The binder covers a largely helical face of gamma-glutamylcyclotransferase from a Gammaproteobacteria bacterium, where exposed hydrophobic side chains lie among acidic and basic ones, bordered by loops and short stretches of strand. It is a 72-residue minibinder with two helices and a C-terminal tail. All structures and binding outcomes described here are computed, and none has been measured.

The target sequence is: MSKLLYFAYGSNMSMPRLTSRVPSARAITSAKLVGHNFTFHKISITGSGKCHIACTNNPDDIVWGIVFEILAIEKILLDEKEDLGRGYNVKQVSVSGKNGEIISAFTYYGLVLESSLKPFIWYKEHVLRGAEEHDLPPDYIKVIQAFKSIPDPDKKIHEHELSIYRQQIKRLA

The starting binder sequence is: QSESVRELDALLQEAYARTRARMLEVLRAERAERERAGAGRGGRTRDDEVIDAVIALLEDMARHPDDPPSDQ

Folding the sequences together gives this model.
């Protein structure tokens, strides 16, 4: 079956989260996307901020993420989760892998942005756990940590979202 | 939200539903063919498991078409 390369820079970097949506997903390499800046400014139906990358064309602006291999038949699963055409759109990007190799992959970028938005704590946690899981640069992880986050008023959603990590309690130490 | 934006949204949802239905048809046919071809070899491959999981996810999405997107 044919395969695609997917550059994930947000909550989909978490393998427990990604494989629940995309069963075949396999991490290929950490990678950087030059000329882009990371934010939590993409709108959502809850009024919380979600991940976005803005093209800045500044070579000092770098987004770190993971290149995953997925089956081409699985892309619709991601497209629907990303609300393709309304929430996010898709583009092809060139990223630099761990060994300097140039990789062409598709990625999602936000369509409607609001710079005042804050992510929910559980959403930012997915991003941080994915970044740590794949050993992204510590200084980059600190940049993500520095974004302010807010509690989700729905405590059941918060607990449900993070429940996939309960079996990993030793990881917090 | 304008009438044009609402119409575009409806068209996108219809396209997703049609694509899901078509993909389910194709994947079910592929799975049936793989079962026929592999009946004597004594086991499922990893590709068989992934196809089954994708079918199950698409069926779940078809049953819950109004669930909100979870996003990036």

In the starting model, the binder's first helix runs across the target's Ile73, Ile76, Glu80 and Arg86, and its second covers the target's Met1, Pro23, Ser24 and Leu77. The tail reaches toward Ser11, Arg21 and Lys81 of the target. Each candidate carries mutations in the binder and is compared with the parent sequence, meaning the best design at that point.

Provided lysine is present in place of Leu12, threonine in place of Asp47 and tryptophan in place of Leu57, the binder's hold on the target is predicted to loosen. The candidate has no reliable modelled placement. In the parent, Leu12 rests on the target's Arg86 and Leu57 on its Pro23 and Leu77, while Asp47 only grazes Met1. Charge repulsion at position 12 or crowding at 57 could be responsible.

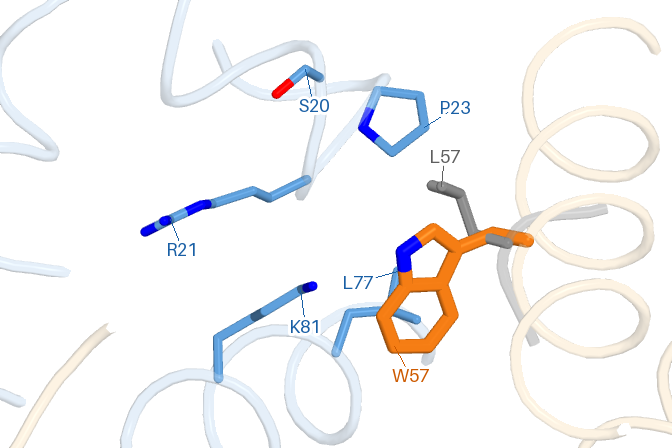
Tryptophan in place of Leu57, overlaid on the parent pose near target Pro23 and Leu77, with the old side chain gray, the new one orange and target residues blue. Throughout, dashed lines are the polar contacts of just the one model drawn; only those that persist from model to model count as bonds in the text.

With serine in place of Gln13, isoleucine in place of Val50 and arginine in place of Leu58, predicted binding deteriorates. No dependable pose emerges. Gln13 is peripheral in the parent, whereas Val50 lies against the target's Ser24 and Leu71, and Leu58 against its Leu77. A charge beside that leucine is a plausible cost, though the mutations cannot be separated.

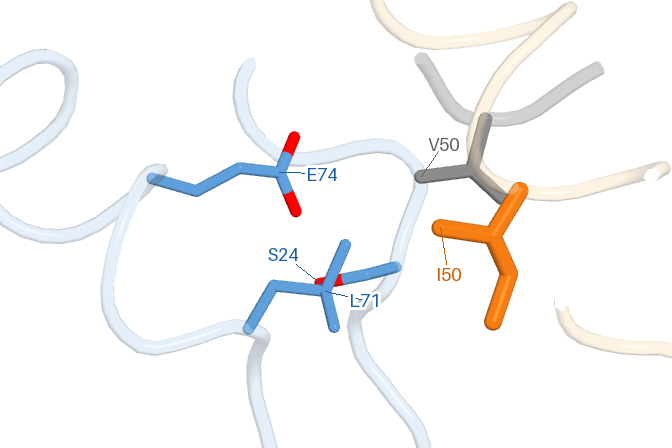
Isoleucine in place of Val50, with target Ser24, Leu71 and Glu74.

The sequence containing valine in place of Arg20 and lysines in place of Val54 and Leu57 is expected to bind more loosely. Its position on the target is uncertain. It gives up the salt bridge from Arg20 to the target's Glu80 and puts charges where hydrophobic side chains covered the target's Pro23, and either change could be harmful.

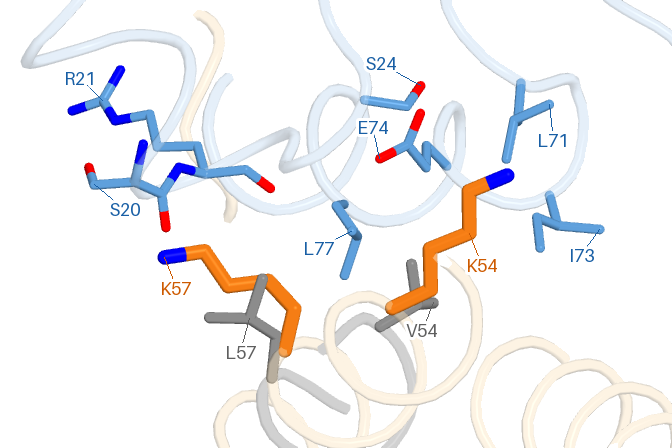
Lysines in place of Val54 and Leu57, overlaid on the parent pose near target Ser24, Glu74 and Leu77.

Aspartate in place of Leu27 pushes predicted binding downward. This mutation alone leaves the complex without a trustworthy pose. Leu27 lies against the target's Ile73, and a short, charged side chain is presumably a poor partner for that hydrocarbon surface.

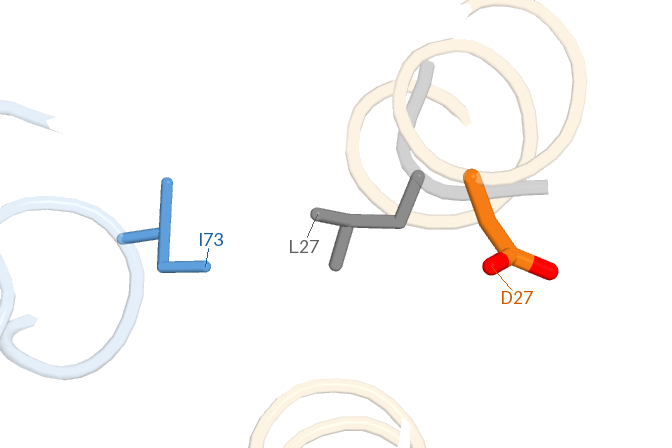
Aspartate in place of Leu27, overlaid on the parent pose beside target Ile73.

The binder bearing tyrosine in place of Val54 underperforms the parent sequence in the prediction. Again no placement is convincing. Val54 fits against the target's Pro23 and Glu74, where a large aromatic ring probably lacks room.

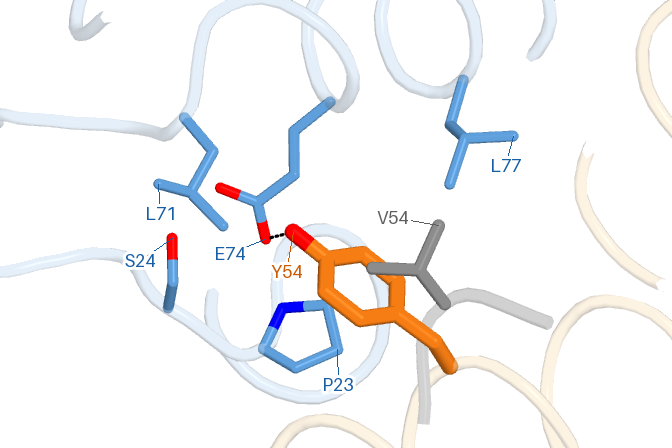
Tyrosine in place of Val54, with target Pro23, Leu71, Glu74 and Leu77.

Provided tyrosine is present in place of Arg20, leucine in place of Ile51 and serine in place of Pro69, the predicted hold stays about the same. Tyr20 trades the salt bridge to the target's Glu80 for packing on Ile76, while Leu51 and Ser69 merely brush the target. The pose shifts: the binder's Tyr16 and Thr19 lose contacts, but its Asp71 pairs with the target's Arg21 and its Met61 reaches Leu77. These changes may offset one another, and the starting sequence remains the parent.

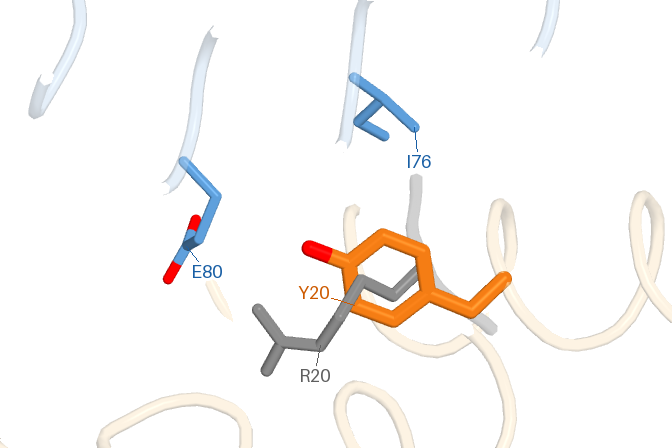
Tyrosine in place of Arg20, with target Ile76 and Glu80.

With proline in place of Arg20, tryptophan in place of Met23 and serine in place of Asp47, modelled binding deteriorates. No reliable pose is available to explain it. Proline removes the salt bridge and tends to disrupt a helix, and tryptophan may be too bulky where methionine lay across the target's Ile73 and Ile76.

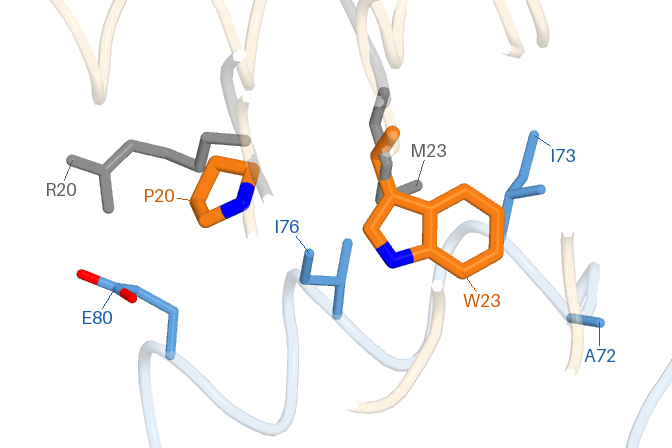
Tryptophan in place of Met23 and proline in place of Arg20, with target Ile73, Ile76 and Glu80.

The sequence containing isoleucine in place of Val54 is predicted to bind far more tightly. Ile54 meets the same target residues, Pro23 and Glu74, but the surrounding packing changes. The binder's Arg20 and Met23 now reach the target's Leu77 as Leu57 leaves it, and Tyr16 gains Ile76 while losing a hydrogen bond to the backbone of Leu84. One extra methylene group appears to fill a space that valine underfills and tyrosine would overfill. This candidate becomes the parent sequence.

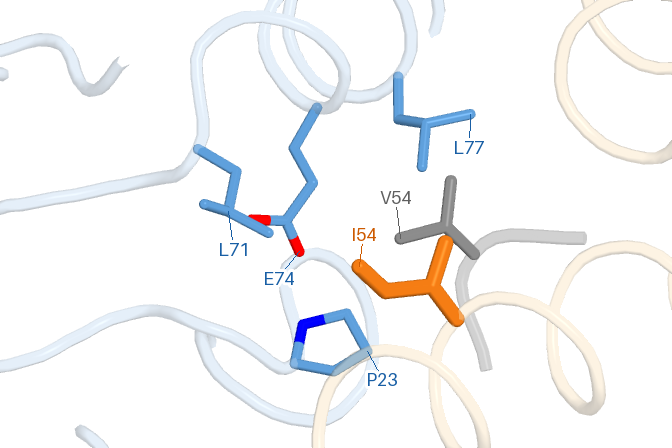
Isoleucine in place of Val54, with target Pro23, Leu71, Glu74 and Leu77.

Phenylalanine in place of Tyr16, aspartate in place of Ser70 and glutamate in place of Gln72 together push predicted binding downward. Phe16 extends its packing to the target's Asp79 and Leu84, Asp70 pairs with Arg21, and Glu72 makes hydrogen bonds around Ser11 where this parent's tail only skims the surface. However, the new acids approach the target's Glu161 and Glu82, respectively, and the binder's Met23 loses Ile76 and Leu77. Repulsion and weaker central packing may outweigh the gains.

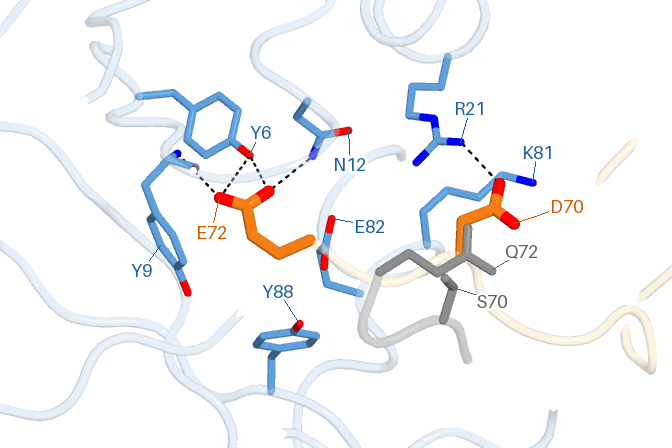
Glutamate in place of Gln72 and aspartate in place of Ser70, with the parent overlaid on the new pose near target Tyr6, Asn12, Arg21 and Glu82.

The binder bearing tryptophan in place of Arg20 is predicted to underperform the parent sequence by a wide margin. Arginine both lies on the target's Leu77 and pairs with Glu80, whereas tryptophan packs against Ile76 and Glu80 without a complementary charge. The salt bridge from the binder's Asp9 to the target's Arg86 also disappears. Arginine's combination of a hydrocarbon stem and a charged tip seems well suited here, although the earlier tyrosine candidate managed without it in a shifted pose.

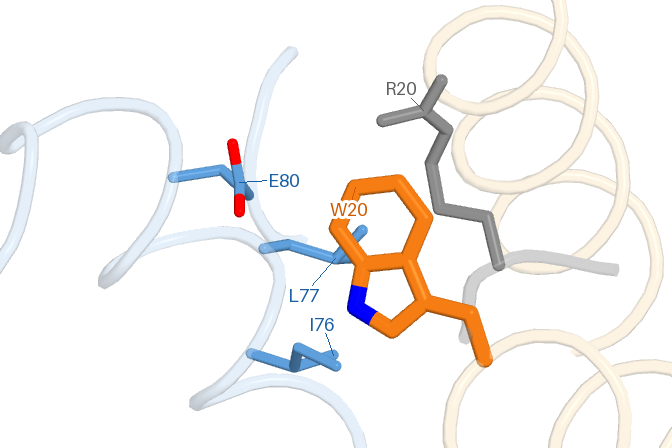
Tryptophan in place of Arg20, with target Ile76, Leu77 and Glu80.

Provided tyrosine is present in place of Leu12, serine in place of Val50 and glycine in place of Asp71, the hold is expected to tighten. Tyr12 lies against the target's Arg86, which leucine only grazed, as suits an aromatic ring beside a guanidinium group. Ser50 keeps the contact with the target's Ser24, and position 71 remains marginal. The binder's Arg46 also gains packing on the target's Arg26, and its Asp47 a salt bridge to Lys3. No single mutation can be credited, and all three pass into the parent sequence.

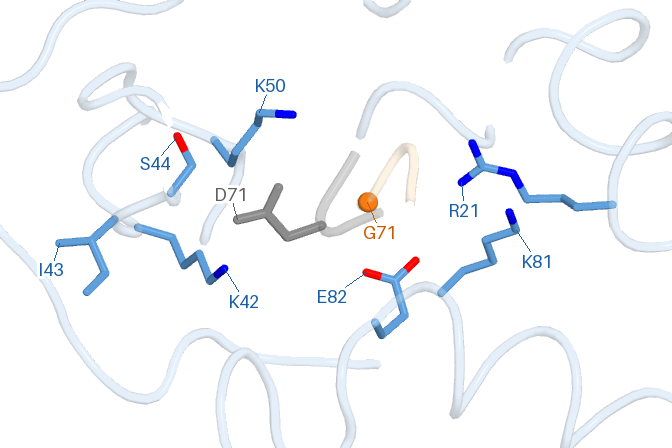
Glycine in place of Asp71, with target Arg21, Lys50, Lys81 and Glu82.

With arginine in place of Gln13, phenylalanine in place of Tyr16 and leucine in place of Thr19, predicted binding improves. Phe16 adds the target's Asp79 to its contacts with Ile76 and Glu80, Leu19 offers Ile76 a more hydrophobic partner, and the binder's Tyr12 gains a hydrogen bond to the backbone of the target's Leu84. Arg13 sits near the like-charged Arg86 of the target, so it may be merely tolerated. Phe16 also appeared in a weaker candidate, which suggests that its value depends on the accompanying mutations. All three are carried forward.

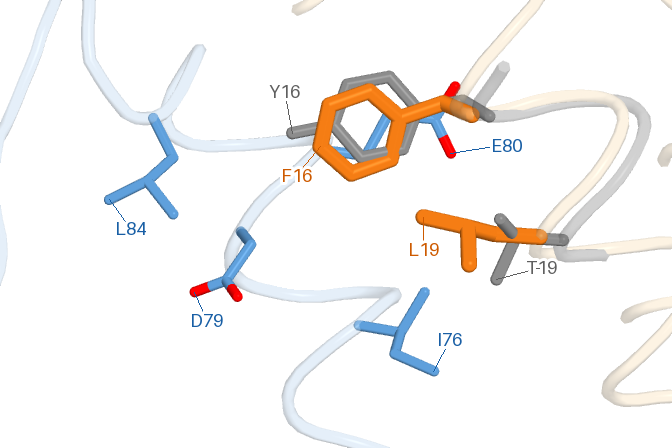
Phenylalanine in place of Tyr16 and leucine in place of Thr19, with target Ile76, Asp79, Glu80 and Leu84.

The sequence containing leucine in place of Arg20 binds more loosely in the model. Leucine hardly reaches the target's Leu77 and cannot pair with Glu80. The binder's Tyr12 hydrogen-bonds to Glu80 instead, leaving Leu84 and Arg86, and Asp9 loses its salt bridge. As with tryptophan, the effect seems to spread along the first helix.

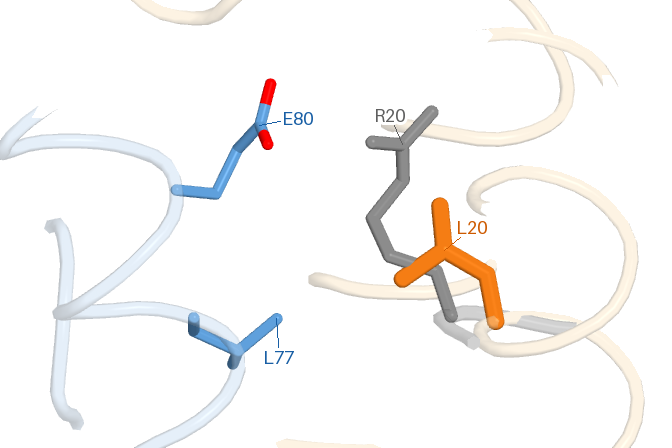
Leucine in place of Arg20, with target Leu77 and Glu80.

Proline in place of Asp9, valine in place of Arg20 and arginine in place of Ala53 push predicted binding sharply downward. Neither Pro9 nor Val20 keeps a stable contact, so the salt bridges to the target's Arg86 and Glu80 are gone, and the binder's Tyr12 loses its hold on Leu84 and Arg86. Arg53 adds a hydrogen bond to the backbone of the target's Pro23, apparently too little to compensate.

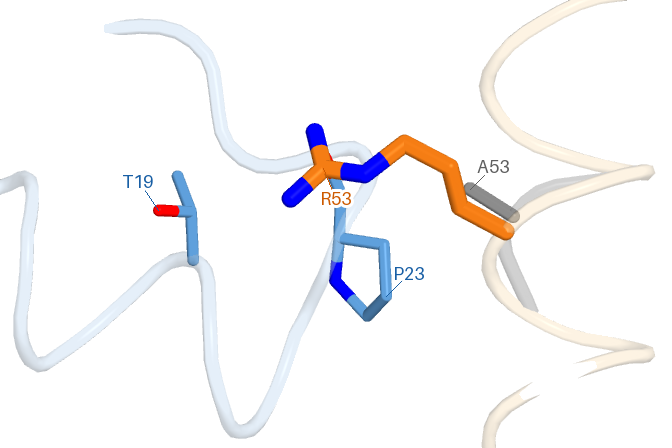
Arginine in place of Ala53, with target Thr19 and Pro23.

The binder bearing leucine in place of Arg13, asparagine in place of Arg46 and arginine in place of Leu58 is computed to fall far below the parent sequence. Leu13 and Asn46 make no lasting contact. This relieves like-charge pairings but sacrifices Arg46's packing on the target's Arg26 and its hydrogen bond to the backbone of Ser24. Arg58 settles on the target's Leu77, the binder's Arg20 leaves it, and the pose shifts. Either the lost anchor or this rearrangement could account for the decline.

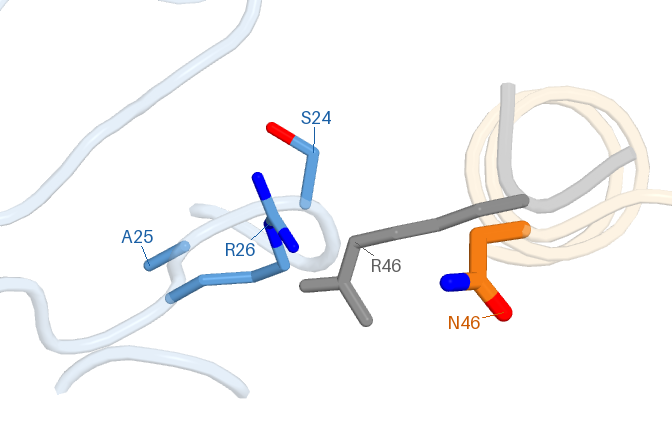
Asparagine in place of Arg46, with target Ser24, Ala25 and Arg26.

Provided leucines are present in place of Asp9 and Ala53, and isoleucine in place of Leu27, the predicted hold loosens greatly. Leu9 cannot form the salt bridge to the target's Arg86, Ile27 keeps Ile73 but loses Met1, and Leu53 contacts Pro23 just as alanine did. Added hydrophobicity seems not to replace charge pairing and a good fit.

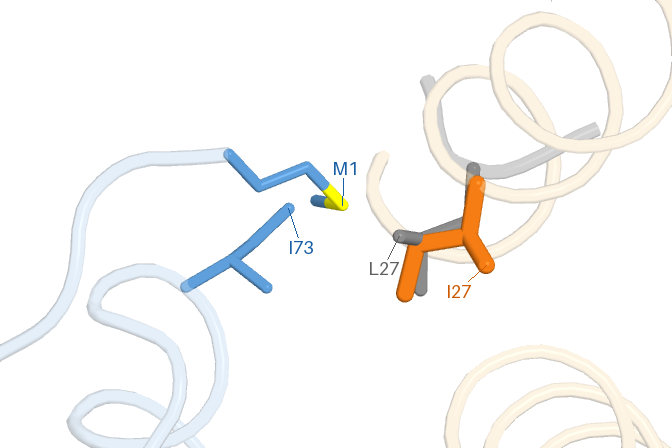
Isoleucine in place of Leu27, with target Met1 and Ile73.

With phenylalanine in place of Met23, leucine in place of Ile51 and tyrosine in place of Gln72, computed binding deteriorates severely. Phe23 keeps the target's Ile73 and Ile76 but misses Leu77, and the binder's Arg20, Val26 and Glu30 all lose packing. Leu51 still meets the target's Met1, while Tyr72 gains Lys81 but gives up a backbone hydrogen bond to Ser11. A rigid ring at position 23 may seat the helix less well than flexible methionine, though that mutation is not isolated.

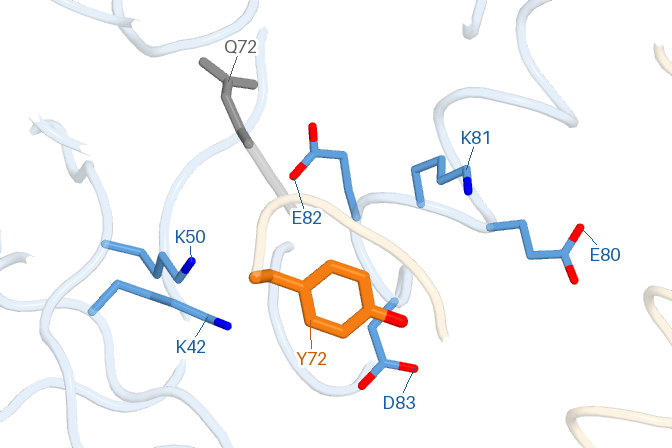
Tyrosine in place of Gln72, with the parent overlaid on the new pose near target Lys50, Lys81 and Glu82.

The sequence containing glutamate in place of Ile51 is predicted to bind more loosely. Glu51 still touches the target's Met1, but the binder's Glu30 no longer does. The contacts change little, and the likely cost is a carboxylate set against a hydrophobic side chain.

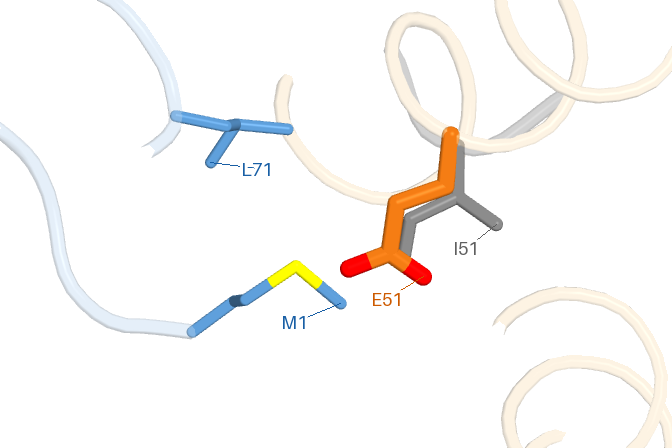
Glutamate in place of Ile51, with target Met1 and Leu71.

The best design therefore carries Tyr12, Arg13, Phe16, Leu19, Ser50, Ile54 and Gly71. It is predicted to bind far better than the starting sequence, and its interface is modelled with confidence.

Its sequence is: QSESVRELDALYREAFARLRARMLEVLRAERAERERAGAGRGGRTRDDESIDAIIALLEDMARHPDDPPSGQ

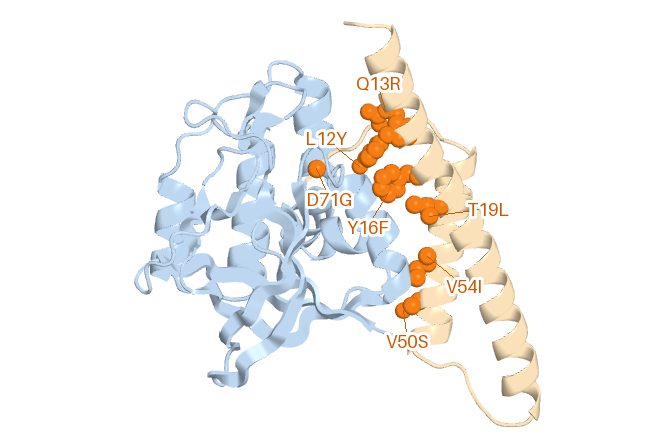
The final complex, with the target pale blue, the binder pale orange and side chains that differ from the start as orange spheres.

The predictions favor a closely fitted hydrophobic center. Isoleucine at binder position 54, against the target's Pro23 and Glu74, is the clearest single gain. Phe16, Leu19, Met23 and Leu27 cover the target's Ile73, Ile76 and Leu77 between them, while Ile51 covers Met1 and Leu57 covers Pro23. Arginine is preferred at position 20, where it spans the target's Leu77 and Glu80. At the edges, with evidence only from combined mutations, the models favor Asp9 and Tyr12 beside the target's Arg86, and Arg46 and Asp47 near its Arg26 and Lys3. They disfavor acids at positions 27 and 51, a large ring at 54, and tryptophan or leucine at 20. Less certainly, they also disfavor aromatics at 23, arginine at 58 and added acids in the tail.